# Design review: a minibinder against archaeal inosine-5'-monophosphate dehydrogenase

Target sequence: MNVEDFMTKDVIVIGADESLEEAARKLRKYRISGAPVVEDGNVIGVISEADLLKALEEKSISLNTLLPSPLDLIELPVRVKLNIDKITKEIKLLDKLKIKDIMTKSAITISPEEDISKAARLMRERGINRLPVVKDSKIVGIITRADLLKAF

Starting binder: MSKEEKKRIKELYEFIEEVEELAERLARLDDEKLDYLIKFLRLLGFLVYFYARRGLKIDFEAARQTLRDVQIYLEMREEELAEEEGGDEDEN

Folding the sequences together gives this model.
């Protein structure tokens, strides 16, 4: 029984030239903790919530540094403008990061022609429940633990 | 999960929805000057969610004040855009 017979072809991917913010939005929108990264249809790596956080930490950016400190001694209109200027400046710096520069460059994948028993073994051994299905470096599907239940 | 944990998680998601809704309000103005602020709000939603899942400390007072400052800024920008459109009517 081949992986291609049980896989789902609707795969959420992240583009290599997407920004950190765009990747975070996709992961939240689709409620996934990571996704394959593609460039011209080719899988070149994977990106996860942990990768995004690590990239922020390497830039010394955290939730605490993005949030302006209270400026109780400054008038409200001035405080608002100063806070927005700080926020804007920090986000401009982050927007220069590309997903291809922060992603994990190797991915655990499987070929569509492989037996589903190998998919089950990889999921068990690596503690994962989803595998990108790749042919000639191109994403062609995703196979999940739930998909394997149909075969067994 | 305890009843208190369920209530905290609900309040967390409600805050994240407020952030994302504000980002959408800014996006509807179709104003390039707001592009980075929209990106900030979307990143803020992600960071709050991710910190909460990892048990990291979140300064919700600072987060809510920042959201309020963005709301005030949005109101100021909406007034500026309305004044620009009103000026055009006088020429017709």
């Amino acid at each position: 029984m081949n992986v291609e017979d049980f896989m789902t072809k609707d795969v959420i991917v992240i583009g290599a030239d997407e920004s950190l913010e765009e990747a975070a939005r996709k992961l939240r929108k689709y409620r996934i903790s990571g996704a394959p990264v593609v460039e011209d249809g080719n899988v070149i790596g994977v990106i996860s919530e942990a990768d995004l956080l690590k990239a922020l930490e390497e830039k010394s950016i955290s939730l605490n540094t993005l949030l302006p400190s209270p400026l109780d001694l400054i008038e409200l209109p001035v405080r608002v403008k100063l806070n927005i200027d700080k926020i804007t400046k920090e986000i401009k710096l982050l927007d220069k990061l590309k997903i291809k520069d922060i992603m994990t460059k190797s991915a655990i994948t499987i070929s569509p022609e492989e037996d589903i028993s190998k998919a089950a073994r990889l999921m068990r051994e690596r503690g994962i429940n989803r595998l990108p299905v790749v042919k000639d470096s191109k994403i062609v599907g995703i196979i999940t633990r739930a998909d394997l239940l149909k075969a067994f | 999960m305890s009843k208190e944990e369920k209530k905290r998680i609900k309040e967390l998601y409600e805050f994240i929805e407020e952030v994302e809704e504000l980002a959408e309000r800014l996006a509807r103005l179709d104003d390039e000057k707001l592009d980075y602020l929209i990106k900030f709000l979307r990143l803020l939603g992600f960071l709050v969610y991710f910190y909460a899942r990892r048990g990291l400390k979140i300064d919700f007072e600072a987060a809510r004040q920042t959201l309020r400052d963005v709301q005030i800024y949005l109101e100021m920008r909406e007034e500026e855009l309305a004044e620009e459109e009103g000026g055009d009517e006088d020429e017709n």

All structures were predicted and all outcomes came from comparing those models, so nothing here was measured.

## Mutant 1

The substitution p.Val70Leu enlarged a residue on binder helix 3 that only grazed target Ile84. The mutant was predicted to associate about as readily as the starting design and was not kept. Leu70 reached target Ile84 and Ile87, but binder Ile72 lost target Val80, possibly offsetting the gain.

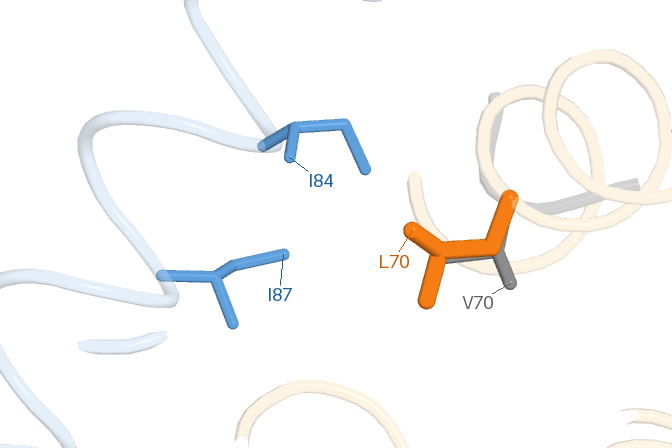
Close-up of p.Val70Leu beside target Ile84 and Ile87, with the old side chain gray, the new one orange and target residues blue. The close-ups each come from a single predicted structure, whose polar contacts are dashed; a bond that most other predictions lack is treated as absent in the text.

## Mutant 2

This mutant combined p.Lys39Met, p.Leu47Met and p.Tyr49His on helix 2 with p.Asp69Thr on helix 3. Lys39 and Asp69 had formed salt bridges with target Asp95 and Arg79, respectively; Leu47 had touched target Leu56 and Leu63, and Tyr49 had made little contact.

What this did to predicted binding was essentially nothing, and it was set aside. Both bridges vanished and His49 held no contact. Met47's added reach to target Leu53 and a bridge from binder Arg42 to target Glu21 may have compensated.

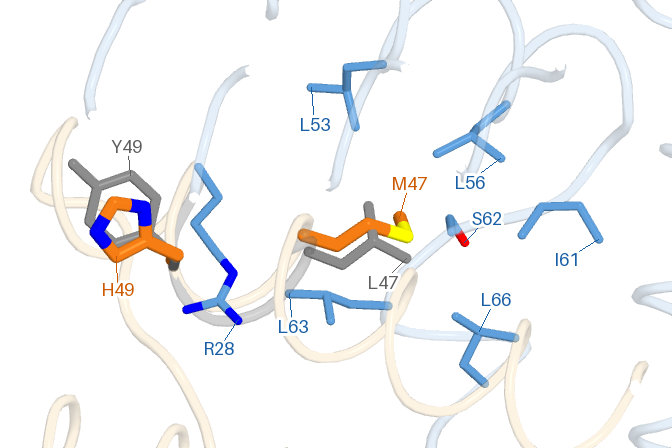
The substitutions p.Leu47Met and p.Tyr49His near target Arg28, Leu53, Leu56 and Leu63.

## Mutant 3

Here p.Glu20Asp on helix 1 joined p.Leu37Phe, p.Phe40Asp and p.Phe46Tyr on helix 2. Glu20 had paired with target Arg28, and Leu37 had touched target Ile84. Phe40 had lain against target Leu66, Ile87 and Ile91, and Phe46 against target Ala24, Arg28, Glu49 and Leu52.

With these in place, the binder was predicted to bind far more loosely, and all were dropped. No reliable pose emerged. A charge in Phe40's hydrophobic site was a plausible cause, though this mutant could not isolate it.

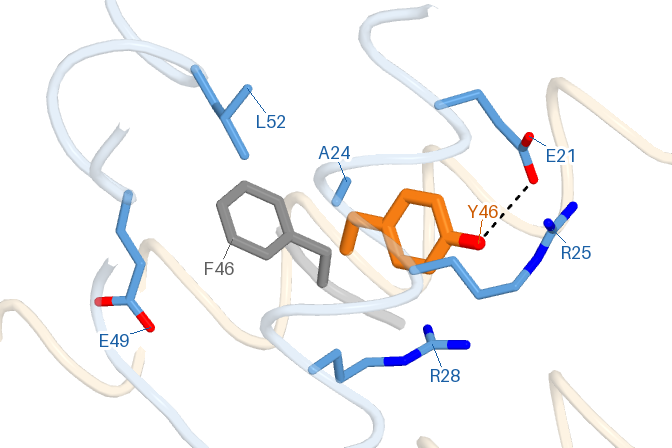
The substitution p.Phe46Tyr among target Ala24, Arg28, Glu49 and Leu52.

## Mutant 4

The substitutions were p.Phe50Thr and p.Arg53Tyr on helix 2, p.Ile58Ser in the following loop, and p.Val70Met. Phe50 had touched target Glu49 and Leu53, Arg53 had paired with that glutamate, Ile58 had met target Leu63, and Val70 had grazed target Ile84.

Following these changes, the complex showed severely impaired predicted binding, and the starting design stood. The binder could not be placed reliably; losing hydrophobic cover and a salt bridge together may have been too costly.

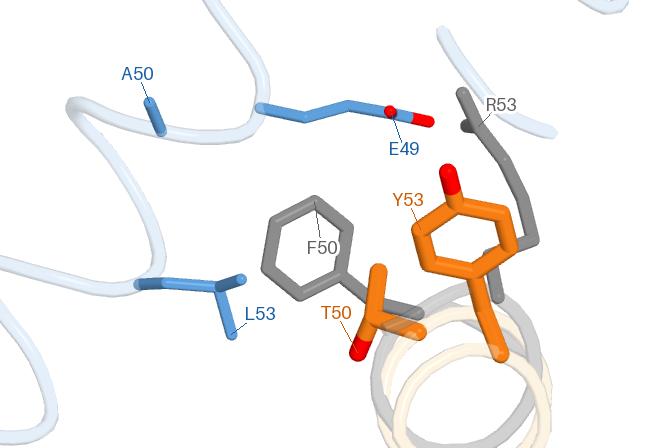
The substitutions p.Phe50Thr and p.Arg53Tyr beside target Glu49, Ala50 and Leu53.

## Mutant 5

Helix 2 received p.Tyr36Lys, p.Gly45Lys, p.Leu47Ile and p.Arg54Tyr. Tyr36 had rested on target Thr88, Ile91, Lys92 and Asp95, and Leu47 on target Leu56 and Leu63; the other two had been peripheral.

The predicted change in binding was negligible, and none was kept. Lys36 preserved most of the tyrosine's contacts and paired with target Asp95, while Tyr54 hydrogen-bonded to target Glu49. Reduced contact with target Leu63 perhaps cancelled these gains.

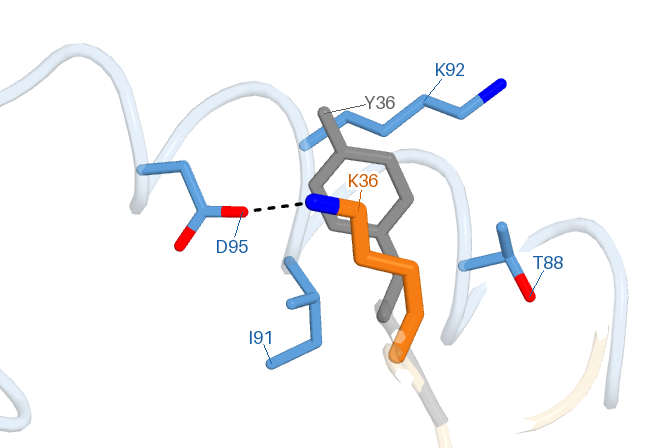
The substitution p.Tyr36Lys against target Thr88, Ile91, Lys92 and Asp95.

## Mutant 6

The single substitution p.Leu43Ile reshaped a helix 2 residue that had touched target Leu66. The mutant was predicted to associate more readily and became the best design so far.

Ile43 met target Glu21 and Leu56, while binder Ile16 gained target Arg28 and binder Phe46 gained target Leu56. Moving the side chain's branch toward the backbone probably improved the fit without sacrificing hydrophobic bulk.

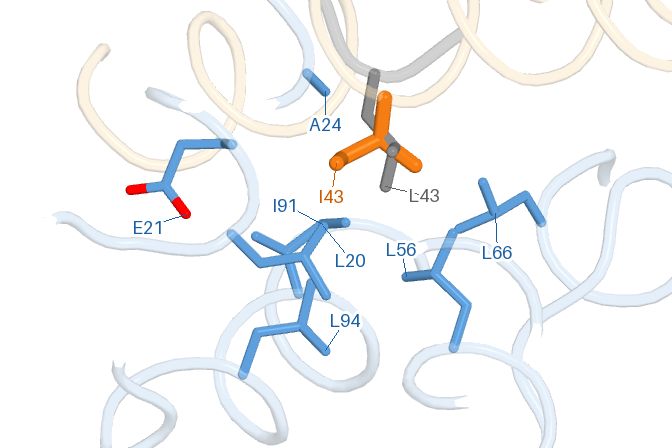
The substitution p.Leu43Ile among target Glu21, Leu56, Leu66 and Leu94.

## Mutant 7

Next, p.Phe40Asp alone replaced the helix 2 ring lying against target Leu66, Ile87 and Ile91. What it did to predicted binding was reduce it sharply, and it was rejected.

No dependable pose remained, probably because a carboxylate sheds water at great cost and finds no partner among aliphatic side chains. This substitution could have sufficed to explain mutant 3.

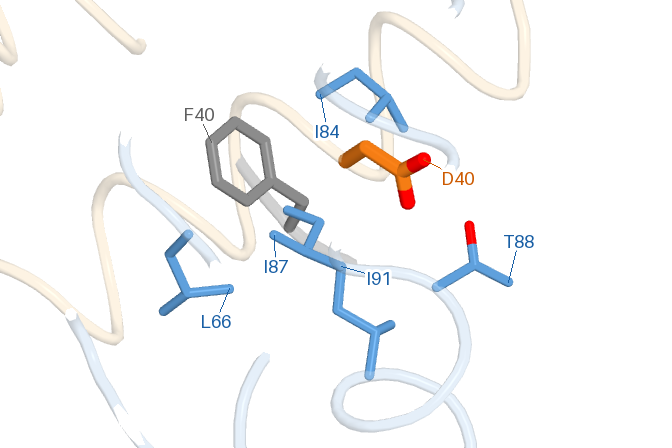
The substitution p.Phe40Asp facing target Leu66, Ile87 and Ile91.

## Mutant 8

This mutant paired p.Ile16Tyr, at a helix 1 contact with target Arg28, with p.Leu29Tyr, at a loop position lacking a steady partner. Once both were made, the binder was predicted to bind as before, so neither was retained.

Tyr16 still touched target Arg28, and Tyr29 stayed unengaged. New salt bridges to target Arg25 and Asp85 came with lost contacts at target Leu63, perhaps an even trade.

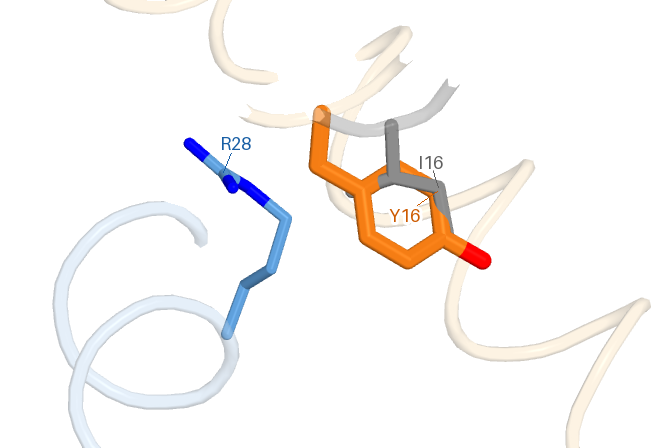
The substitution p.Ile16Tyr next to target Arg28.

## Mutant 9

On helix 2, p.Arg53Asn replaced an arginine paired with target Glu49. Following the substitution, the complex showed unchanged predicted binding, and Arg53 stayed. Asn53 made no lasting contact, suggesting that the bridge contributed little, as is common for charge pairs exposed to water.

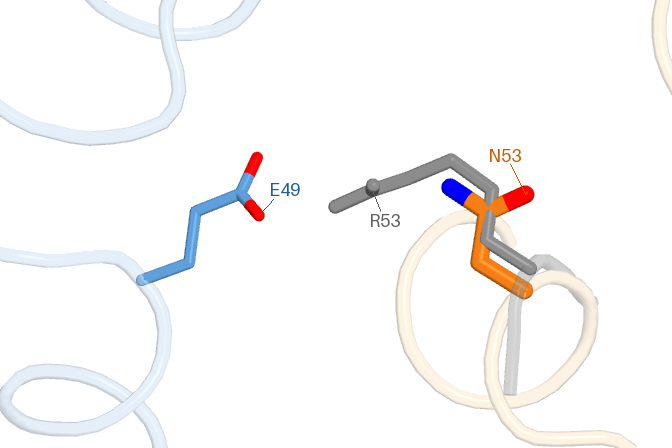
The substitution p.Arg53Asn opposite target Glu49.

## Mutant 10

Here p.Ile43Gly removed the helix 2 side chain touching target Glu21 and Leu56, while p.Ala62Val enlarged a helix 3 contact with target Leu67. The predicted change in binding was a large decrease, and both were discarded.

The binder's placement became uncertain. Glycine could have left a cavity and weakened the helix, although valine's part was not tested separately.

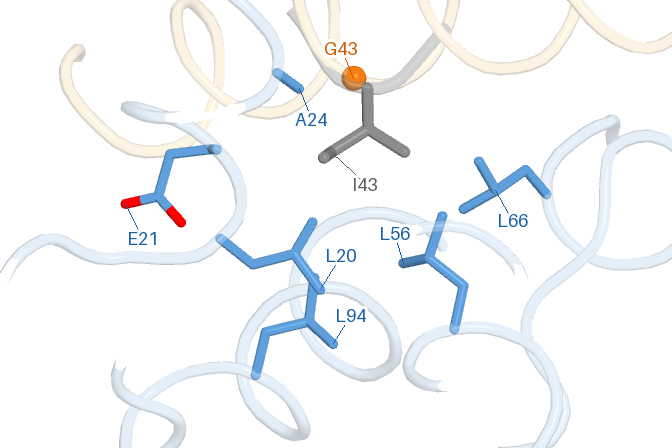
The substitution p.Ile43Gly, laid onto the earlier design's pose, near target Glu21, Leu56 and Leu66.

## Mutant 11

The pair p.Glu20Asp and p.Phe50Ala shortened the helix 1 partner of target Arg28 and removed the helix 2 ring touching target Glu49 and Leu53. The mutant was predicted to associate more readily than the best design so far, and replaced it.

Asp20 kept its salt bridge, and Ala50 still touched target Leu53. Binder Phe46 and Arg54 also reached that leucine, and Arg54 paired with target Glu49. Removing the ring may have made room for them, but neither substitution could be credited alone.

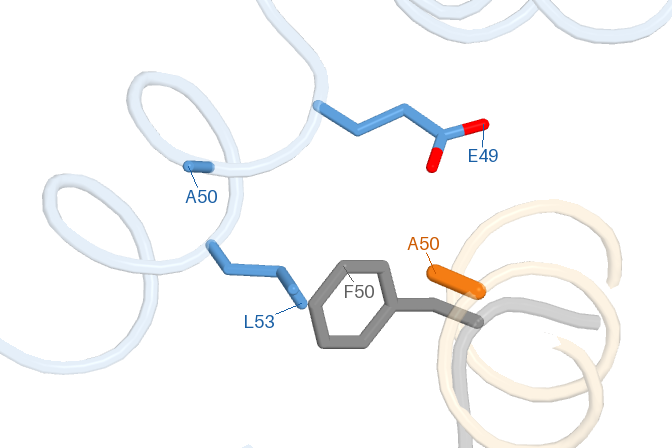
The substitution p.Phe50Ala beside target Glu49, Ala50 and Leu53.

## Mutant 12

The substitution p.Arg54Lys altered the helix 2 residue now touching target Glu49 and Leu53. It did essentially nothing to predicted binding and was not carried forward. Lys54 kept the leucine contact but lost the salt bridge, so that bridge probably did not explain the preceding gain.

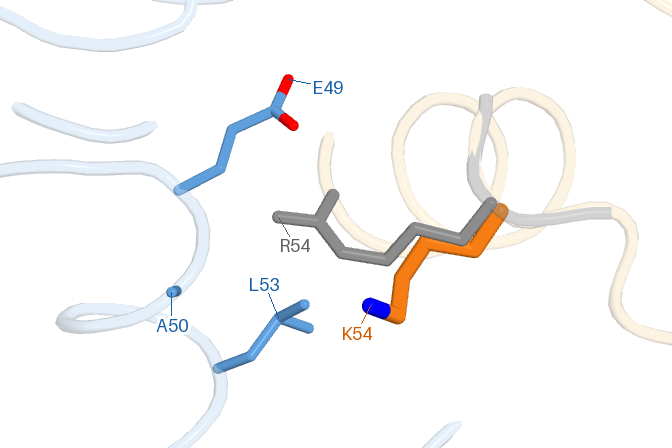
The substitution p.Arg54Lys near target Glu49, Ala50 and Leu53.

## Mutant 13

This mutant carried p.Ile16Gln on helix 1 and p.Tyr36Asn, p.Phe40Trp and p.Tyr51Glu on helix 2. Ile16 had touched target Arg28, Tyr36 had hydrogen-bonded to target Asp95, Phe40 had occupied its hydrophobic site, and Tyr51 had met target Leu63.

Once these were introduced, the binder was predicted to bind more loosely, and they were dropped. Gln16 and Trp40 hydrogen-bonded to target Arg28 and Glu90, respectively. However, Asn36 no longer reached target Lys92 or Asp95, and binder Val48 and Ile58 left target Leu63. The lost packing may have outweighed the new bonds.

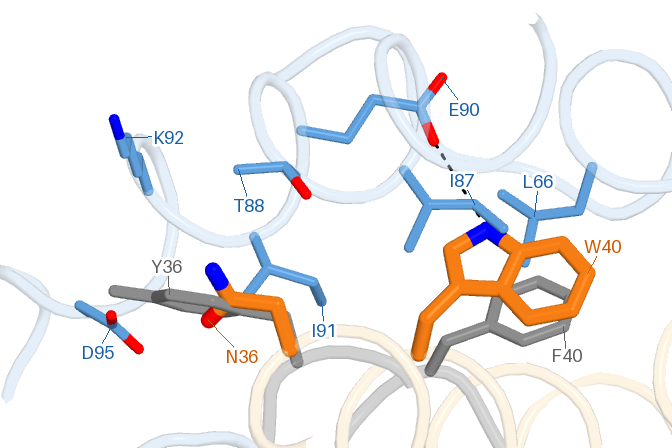
The substitutions p.Tyr36Asn and p.Phe40Trp among target Leu66, Ile87, Glu90, Ile91 and Asp95.

## Mutant 14

The substitutions p.Ile16Phe, p.Ala50Arg, p.Ala62Gln and p.Asp69Gln spanned all three helices. Ile16, Ala50 and Ala62 had touched target Arg28, Leu53 and Leu67, respectively, while Asp69 had engaged target Arg79, Val80 and Asn83. Following these changes, the complex showed improved predicted binding, making this the best design so far.

Phe16 lay against target Arg28, and Arg50 paired with target Glu49. Gln62 and Gln69 hydrogen-bonded to the backbone of target Pro68 and Ile74, respectively, although the bridge to target Arg79 was lost. The long, neutral amides plausibly secured this target loop, but their contribution was not isolated.

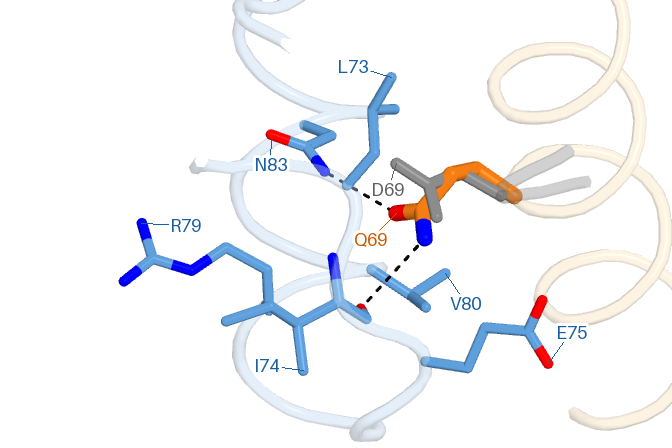
The substitution p.Asp69Gln among target Leu73, Ile74, Arg79, Val80 and Asn83.

## Mutant 15

On helix 3, p.Tyr73Thr replaced a ring resting on target Val80 and Ile84. The computed change in binding was a steep decrease, so Tyr73 stayed.

Thr73 found no steady partner, and binder Tyr36 and Leu37 lost target Asp95 and Ile84, respectively. Threonine was probably too short for this hydrophobic patch, and the ring may also have helped seat helix 2.

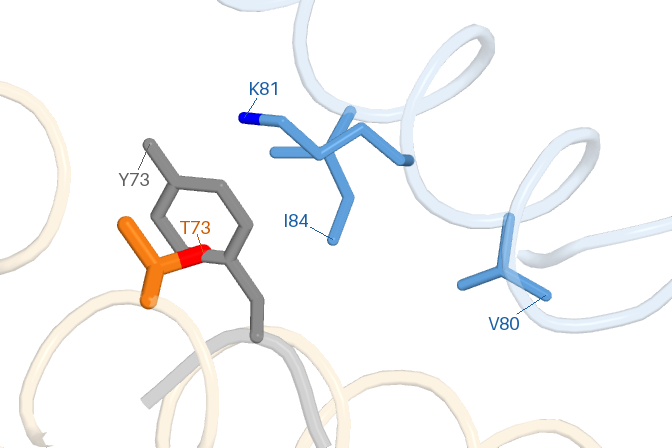
The substitution p.Tyr73Thr facing target Val80, Lys81 and Ile84.

## Mutant 16

Helix 2 received p.Tyr36Trp and p.Arg42Glu, and helix 3 p.Gln69Lys and p.Val70Phe. Tyr36 had bonded to target Asp95, Arg42 to target Glu22, and Gln69 to target Ile74 and Asn83; Val70 had only brushed target Ile84. The mutant was predicted to associate far less readily and was rejected.

Those bonds disappeared, although Glu42 paired with target Arg28, Lys69 bonded to the backbone of target Asp72, and Phe70 reached target Ile84 and Ile87. A disturbed hold on the target loop may have mattered, but the contacts identified no single cause.

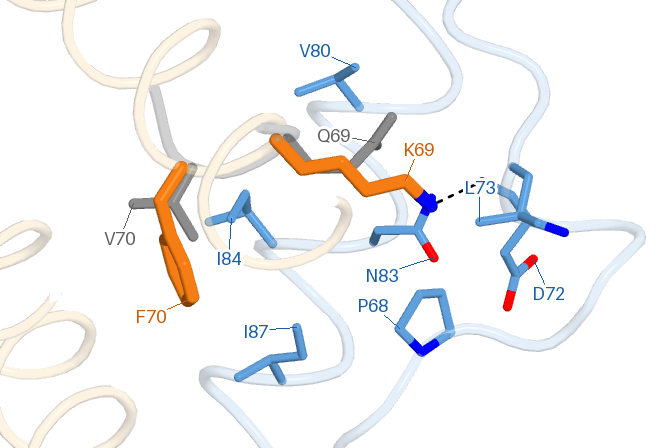
The substitutions p.Gln69Lys and p.Val70Phe near target Asp72, Asn83, Ile84 and Ile87.

## Mutant 17

On helix 1, p.Tyr13Arg replaced a ring touching target Arg31. With it in place, the binder was predicted to bind as before, and Tyr13 was retained. Arg13 held no contact, perhaps avoiding the like charge, which suggested that the original interaction was dispensable.

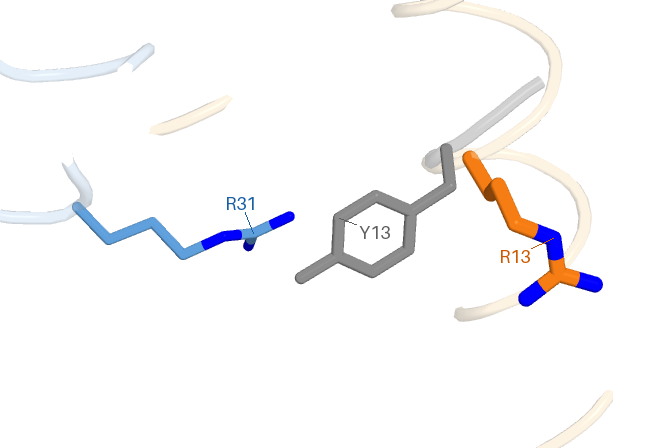
The substitution p.Tyr13Arg beside target Arg31.

## Mutant 18

The substitutions p.Tyr36Arg and p.Arg42Asn changed the helix 2 partners of target Asp95 and Glu22, respectively. Afterward the complex showed unchanged predicted binding, and neither was kept.

Arg36 lay along target Thr88, Ile91 and Lys92 and paired with target Asp95. Asn42 lost a salt bridge but also removed a positive charge near target Arg25, possibly an even exchange.

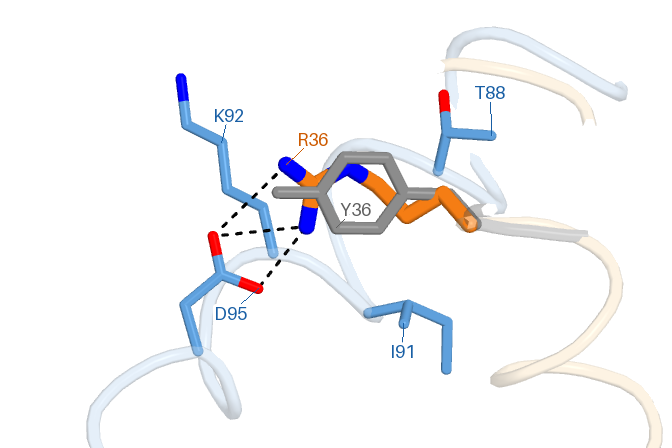
The substitution p.Tyr36Arg against target Thr88, Ile91, Lys92 and Asp95.

## The resulting design

Mutant 14 was best overall, with a confidently modelled interface and far better predicted binding than the start. It carried p.Ile16Phe, p.Glu20Asp, p.Leu43Ile, p.Phe50Arg, p.Ala62Gln and p.Asp69Gln.

Final binder: MSKEEKKRIKELYEFFEEVDELAERLARLDDEKLDYLIKFLRILGFLVYRYARRGLKIDFEQARQTLRQVQIYLEMREEELAEEEGGDEDEN

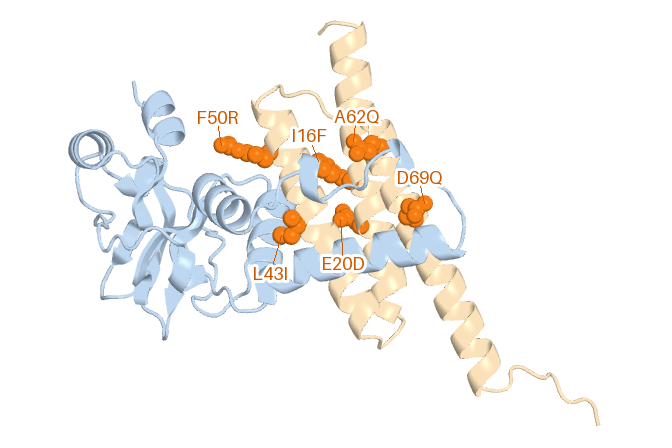
The final complex, with the target pale blue, the binder pale orange and side chains differing from the start as orange spheres.

## What this target wanted

The predictions favored a hydrophobic core on binder helices 2 and 3. Single substitutions supported Phe40 against target Leu66, Ile87 and Ile91, Ile43 near target Leu56, and Tyr73 over target Val80 and Ile84. Binder Phe46, Leu47 and Tyr51 extended that surface across target Leu52, Leu56 and Leu63, though none was tested alone.

Around this core, combined substitutions favored an aromatic residue at binder position 16 and aspartate at 20 beside target Arg28, alanine or arginine at 50, and glutamines at 62 and 69 reaching the target loop's backbone. Binder position 36 accommodated tyrosine, lysine or arginine, each able to bond with target Asp95.

The predictions argued against a negative charge at binder position 40, a short side chain at 73 and, less conclusively, glycine at 43. Individual salt bridges to target Glu49 appeared expendable, and extra contacts alone did not ensure better predicted binding.